Biochemist: The target is a cystatin domain-containing protein from Cercopithecidae.

Target sequence: MAWPMRAPLLLLTALMVILARSASAQSRLTSSGSIHGADLNDKSVQRVLNFTISEYNKDISKDEYYSRPLQVMAAYQQVVGGVNYYFNVKFGRTTCTKSQSSLDNCPFNDQPELKEEELCSFQINEVSQENKISILNYKCRKV

Starting minibinder sequence: DEEEKEEFKEALKAFKAAMKFLAKQYKDGNITKEQLKELMFVSFNQMFMEHDFTEEEYLELYDEFKEKLAEADAQ

Computed backbone of the complex, before any changes:
């Protein structure tokens, strides 16, 4: 993205409309599916969500404690040759540490001084022919 | 705190204006319904990436986005 991160949203949307009307943008949009809700009961969605949780705990969270979803706030997908997934997840810190050999039973930590919650937005791409899943972008914040 | 609340008010105002702008572009025939929905989603996602919202503020923004998305689907 060549645009400054603080560009006004209206200017950004106007530029995106201009780009969407170009021949190359129209060709790209006609070859991709519409954005729609992702079904959390679907096996493919669950698999991608589980990958996302694993990556959050492995590389994104610097916490010594393992965190798991308190709530999946939003889930969307779009077919783009593979599939793009968009998850907004509220994570809660558990009583388990990441160094534990077993994570079979990790209740949420209810003690006020240990209680931590983080709201994250993820953009995920899955290349369906190879079952390759990668996080394209994310942002997390404590809540 | 009060700065965050003012930042969110301005951000939400800008988001609503962007949704109105996109709806007009669709109504005028400048973009397709599929493009409208995608641009609305991109705008919503950009808001999350650019601002540090509280959970309550996120929910308010998300409710606005869902309402606009449902309106787009109905047209």

Structural biologist: All structures and outcomes here are computed predictions, untested by experiment.

Biochemist: What comes of L to I at position 22, in the binder's first helix?

Structural biologist: It ranks lower than the starting design. L22 grazes the target's T13 and V17, whereas isoleucine makes no lasting contact. The binder also shifts, and its K37 loses a hydrogen bond to the target's S34. Branching near the backbone may fit this helix less comfortably.

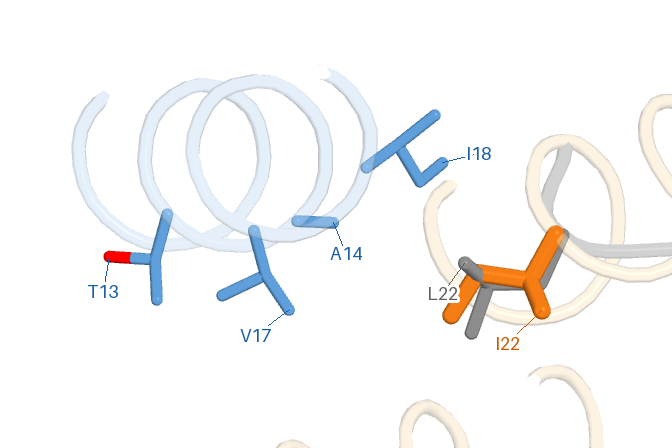
L to I at position 22 near the target's T13, A14 and V17, with the old side chain gray, the new one orange and target residues blue. The close-ups each come from a single predicted structure, whose polar contacts are dashed; some don't hold up in repeat predictions, and the text doesn't count them.

Biochemist: And F to H at position 41, in the second helix?

Structural biologist: Predicted affinity is far lower. F41 nestles against the target's I35, Y76 and Y86, and with histidine the binder cannot be placed reliably. A smaller, more polar ring probably suits that hydrophobic patch poorly.

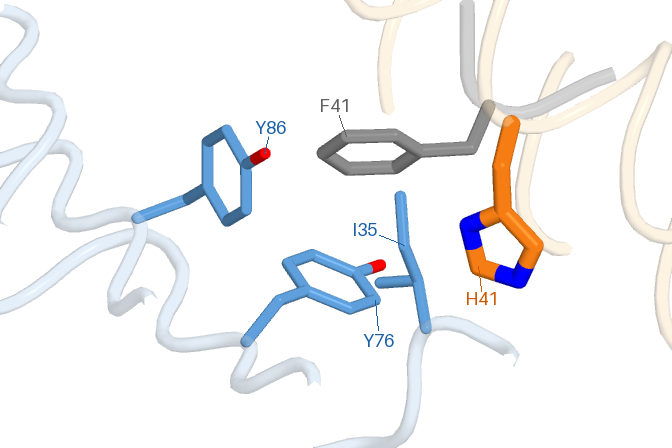
F to H at position 41, with the target's I35, Y76 and Y86.

Biochemist: Suppose we combine Q to Y at position 35, M to Q at position 49 and Y to L at position 58.

Structural biologist: That variant underperforms badly in silico. Originally, Q35 hydrogen-bonds to the backbone of the target's A20, and M49 lies against the target's K139, bonding to it through its own backbone. Y58 touches the target's M73, N88 and L119 and hydrogen-bonds to N88. The variant's placement is uncertain, and no single mutation can be blamed.

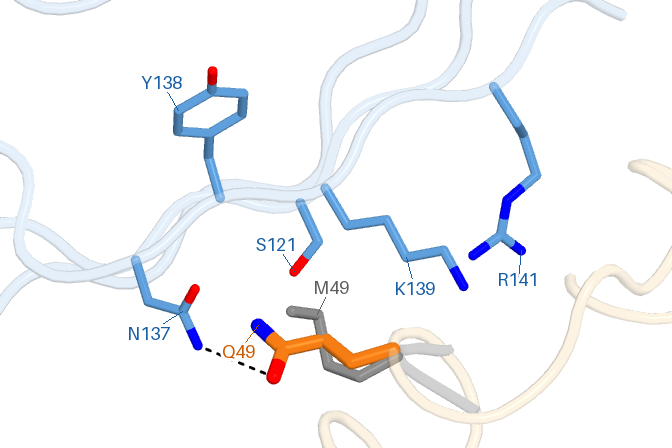
M to Q at position 49, with the target's S121, N137, K139 and R141.

Biochemist: How about F to Q at position 41?

Structural biologist: It is predicted to weaken binding sharply. The phenyl ring's fit against the target's I35, Y76 and Y86 gives way to no dependable arrangement. Both polar replacements fare alike, suggesting that this patch needs a large nonpolar side chain.

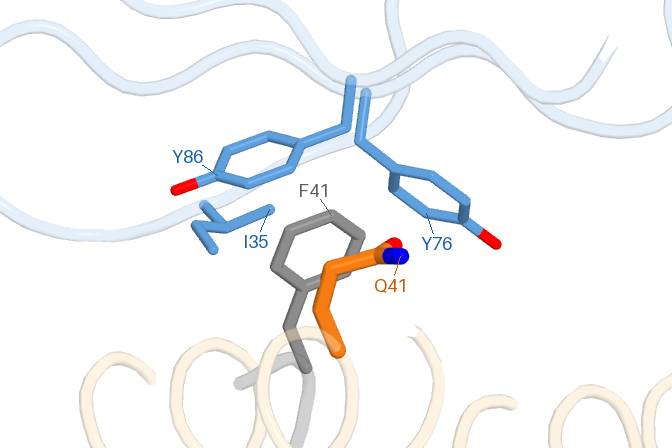
F to Q at position 41, beside the target's I35, Y76 and Y86.

Biochemist: What does F to L at position 53 do, in the loop after the second helix?

Structural biologist: It ranks higher and becomes the current lead. The backbone of F53 hydrogen-bonds to the target's R141, while leucine only brushes R141 and V143. The gains come elsewhere: the binder's A18 meets the target's T13, its F21 meets V17, and its Y58 bonds to the backbone of M73. Perhaps the smaller side chain lets the helices settle differently.

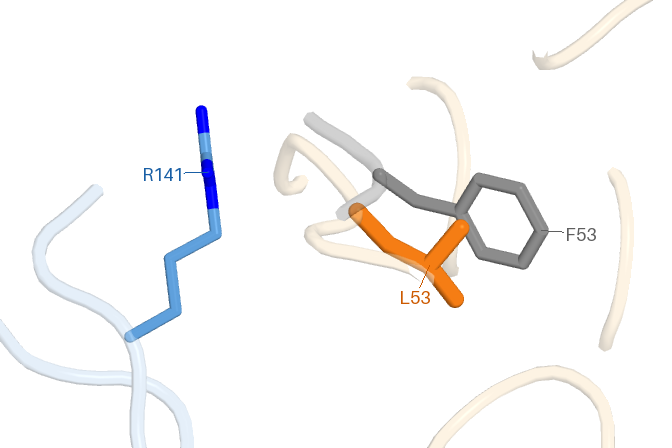
F to L at position 53, with the target's R141.

Biochemist: With L53 carried forward, what about Y to L at position 58 alone, in the third helix?

Structural biologist: It ranks far below the current lead. Tyrosine spans the target's M73, N88 and L119, hydrogen-bonding to N88 and the M73 backbone. Leucine keeps only L119. The binder's F48 picks up the target's N88, but its Y62 loses a hydrogen bond to Y76. Tyrosine's reach and hydroxyl both seem useful on this partly polar strand surface.

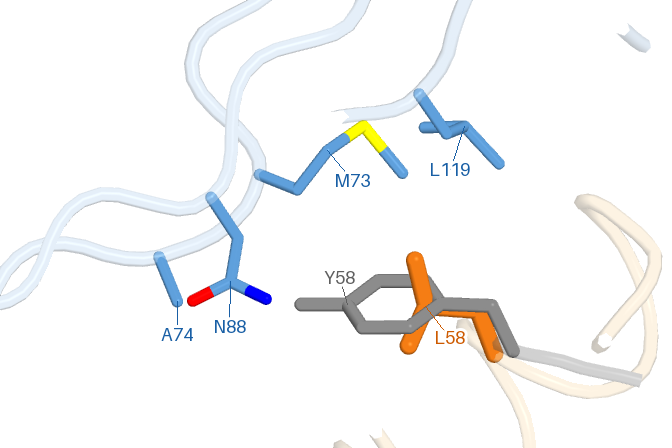
Y to L at position 58, among the target's M73, A74, N88 and L119.

Biochemist: And D to N at position 1, Y to L at position 58 and K to E at position 66 together?

Structural biologist: They are predicted to impair binding severely, and the binder has no convincing placement. In the current lead, D1 makes no lasting contact and K66 only skims the target's Y76. Losing the well-connected Y58 could suffice, so we learn little about the other two.

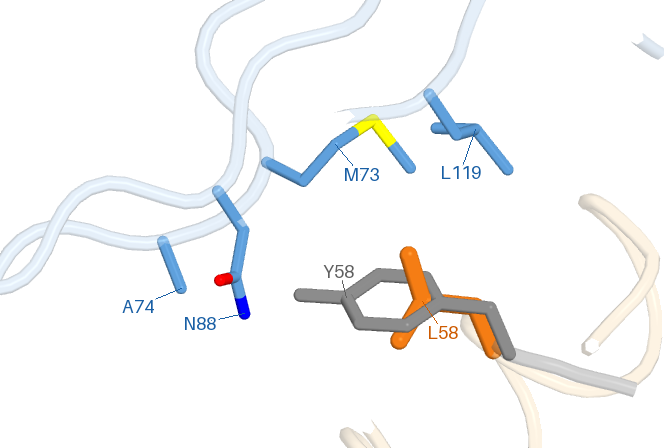
Y to L at position 58, shown with the target's M73, N88 and L119.

Biochemist: Take E to D at position 34, F to I at position 48 and Y to L at position 58.

Structural biologist: The combination ranks lower. D34 touches the target's S34 as glutamate does. F48 covers the target's L119, C120, S121 and K139, whereas I48 offers just a backbone hydrogen bond to R141. L58 reaches the target's L119 and R141, and the binder's Y62 moves from Y76 to the vacated M73 and N88. That may soften the loss of Y58, although the binder's D52 also loses its salt bridge to the target's R141.

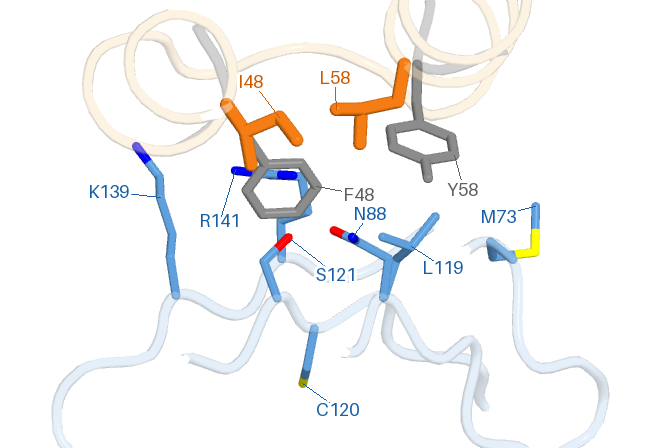
F to I at position 48 and Y to L at position 58, with the target's M73, N88, L119, S121 and K139.

Biochemist: What about V to I at position 42, in the second helix?

Structural biologist: Predicted affinity is essentially unchanged, so the current lead keeps valine. Both side chains rest against the target's M16, and the extra carbon apparently adds little.

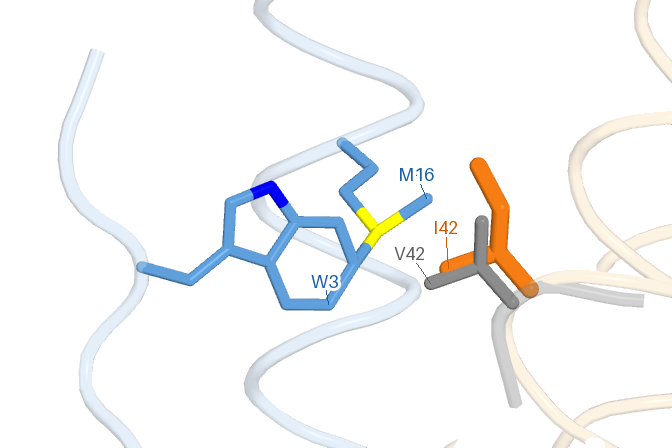
V to I at position 42, with the target's W3 and M16.

Biochemist: And E to T at position 50, at that helix's end?

Structural biologist: This one underperforms in silico. Glutamate lightly touches the target's M5 and K139, and threonine only K139. The binder shifts, with its F15, A18 and F21 losing the target's L9, T13 and A14, respectively. The cost may lie in those distant losses, which the local contacts do not explain.

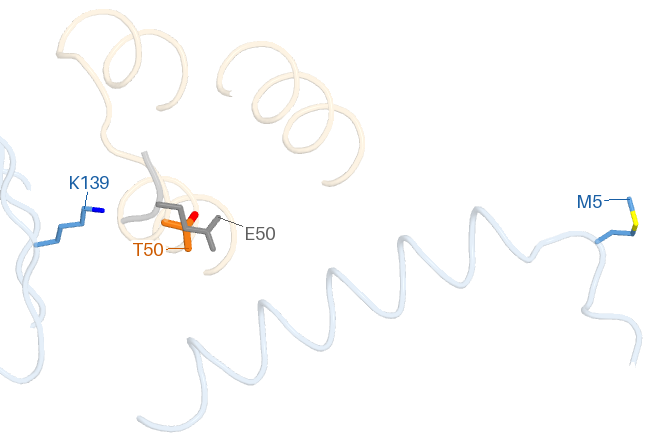
E to T at position 50, near the target's M5 and K139.

Biochemist: How do F to Y at position 48, M to E at position 49 and H to Q at position 51 fare?

Structural biologist: Predicted affinity is much lower, with no trustworthy model of the complex. In the current lead, F48 lies across the target's L119, C120, S121 and K139, while the backbones of M49 and H51 bond to K139. Added polarity might disturb this cluster, but the effects cannot be separated.

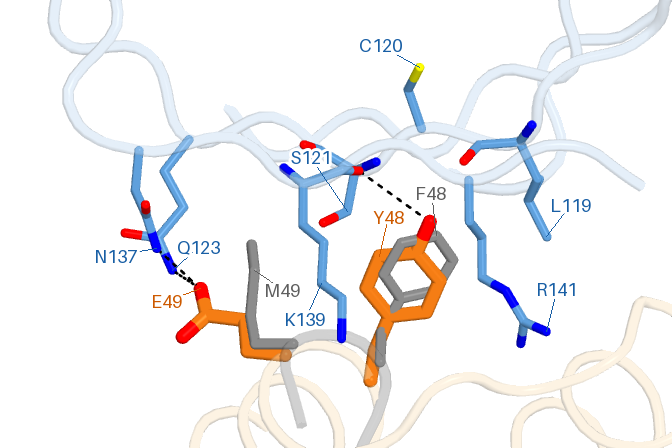
F to Y at position 48 and M to E at position 49, with the target's L119, C120, S121 and K139.

Biochemist: What happens with K to Q at position 37, in the second helix?

Structural biologist: It is predicted to weaken binding. The mutation removes a positive charge, but both residues merely graze the target's I35, so the contacts offer no explanation.

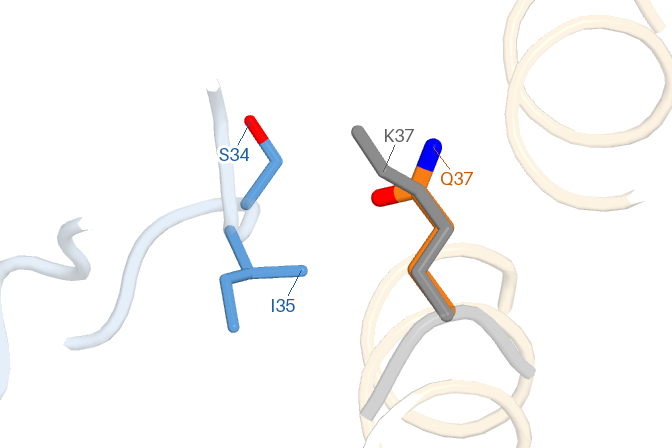
K to Q at position 37, beside the target's S34 and I35.

Biochemist: Consider E to D at position 4, Q to N at position 35 and L to E at position 53.

Structural biologist: That variant ranks far lower. E53 gains a salt bridge and a backbone hydrogen bond to the target's R141, but shortening E4 forfeits a bridge to the same arginine. The shorter N35 trades its bond to the target's A20 backbone for contact with L29. Elsewhere, the binder's N45 gains a hydrogen bond to the target's S121, while N30 and Y58 lose theirs to R21 and the M73 backbone. The losses seem to outweigh the gains, though none is isolated.

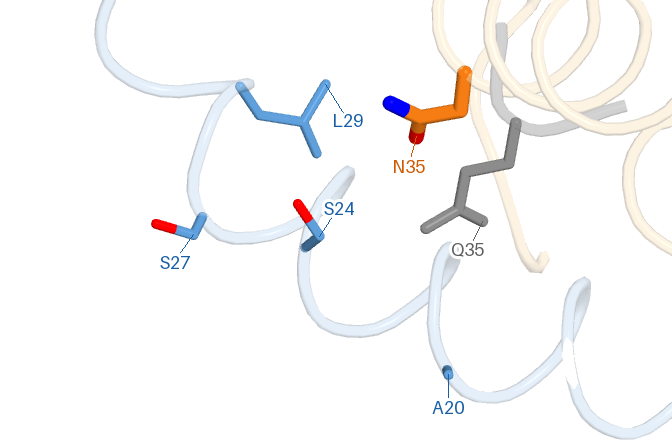
Q to N at position 35, with the target's A20, S24 and L29.

Biochemist: And E to Y at position 10, M to D at position 49 and D to E at position 52?

Structural biologist: Together they are predicted to impair binding greatly. Position 10 stays peripheral, brushing the target's L9 instead of R6, and D49 keeps the backbone bond to K139. D52 forms salt bridges with the target's K139 and R141, but E52 hardly reaches R141, suggesting that the right charge also needs the right length. The binder's V42 loses the target's M16 too, and any of the mutations could contribute.

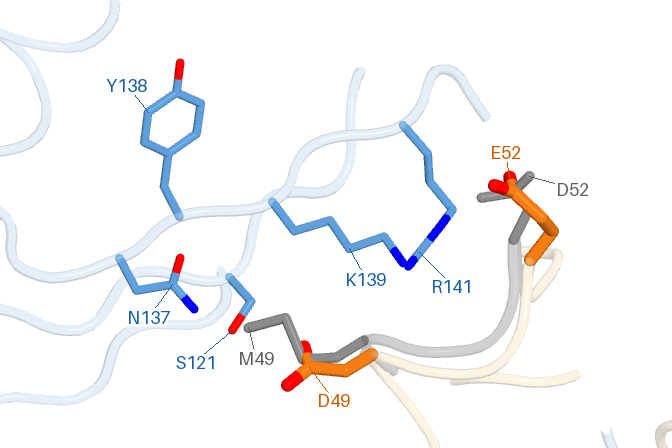
M to D at position 49 and D to E at position 52, with the target's N137, K139 and R141.

Biochemist: What about F to I at position 15, E to S at position 34 and F to I at position 65?

Structural biologist: In silico, they underperform by a wide margin. F15, E34 and F65 normally lean on the target's L9, S34 and Y76, respectively, and the variant finds no reliable position. Shrinking side chains on all three helices plausibly removes too much contact surface.

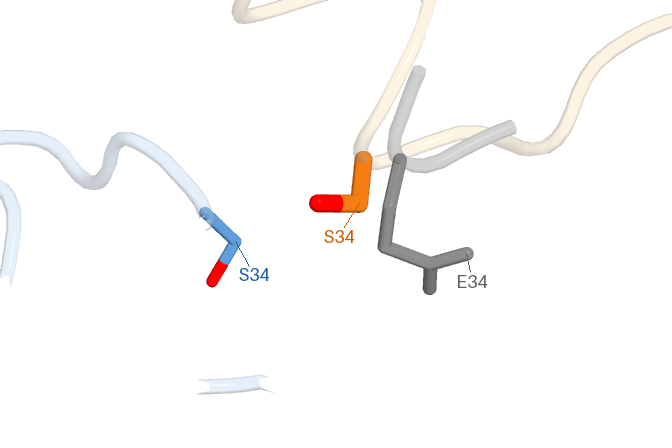
E to S at position 34, with the target's S34.

Biochemist: And E to A at position 60, Y to L at position 62 and K to E at position 66, all in the third helix?

Structural biologist: They are predicted to improve binding, and this variant becomes the current lead. Position 60 makes no lasting target contact either way. L62 keeps the target's A74 but gives up tyrosine's contact and hydrogen bond with Y76. E66 now hydrogen-bonds to Y76, which lysine only skims, so it may take over that role. The binder's I31 and K37 also gain contacts with the target's V17 and I35, while F21 loses V17 and Y58 loses its bond to the M73 backbone. Credit belongs to the set.

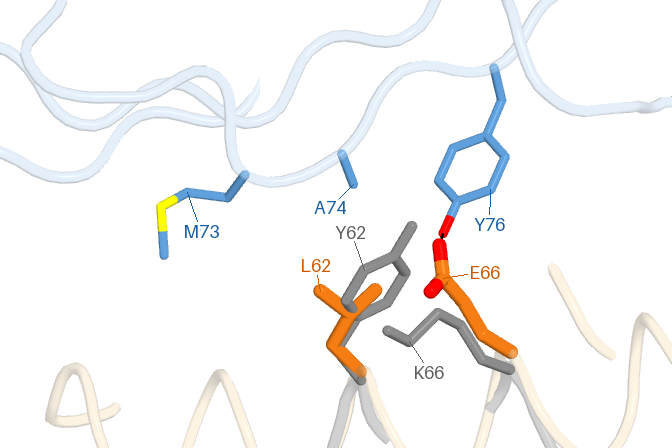
Y to L at position 62 and K to E at position 66, with the target's M73, A74 and Y76.

Biochemist: Which design is best overall?

Structural biologist: That one, carrying L53, A60, L62 and E66. It ranks far higher than the start, and its interface is confidently predicted.

Final sequence: DEEEKEEFKEALKAFKAAMKFLAKQYKDGNITKEQLKELMFVSFNQMFMEHDLTEEEYLALLDEFEEKLAEADAQ

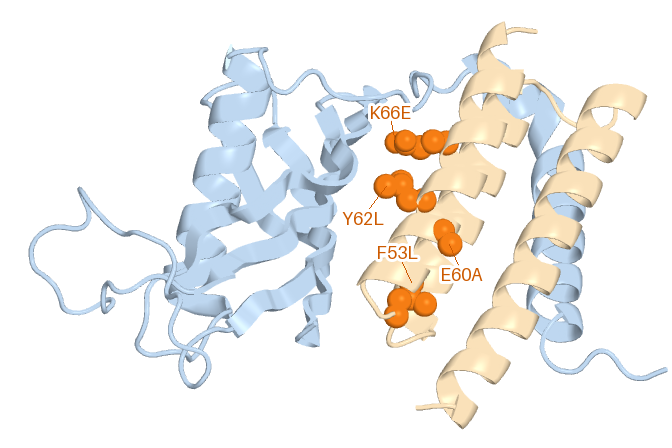
The final complex, with the target pale blue, the binder pale orange and side chains that differ from the start as orange spheres.

Biochemist: So what does this target want from a binder?

Structural biologist: The predictions favor nonpolar coverage of two surfaces. The binder's F15, A18, F21, L22, L39 and V42 line the target's helix from L9 to V17, with isoleucine also tolerated at 42. On the target's strands, the clearest preferences are F41 against Y76 and Y86, and Y58, whose ring and hydroxyl engage M73, N88 and L119. The binder's F48 and F65 add aromatic contact, though neither is changed alone.

Around these, the favored design uses polar side chains of suitable reach: D52 for the target's K139 and R141, Q35 for its A20 backbone, and E66, alongside L62, for its Y76. Leucine is preferred to phenylalanine at binder position 53. The predictions argue against polar residues at 41, leucine at 58, and assuming that lightly contacting positions such as 22, 37 and 50 are free to change.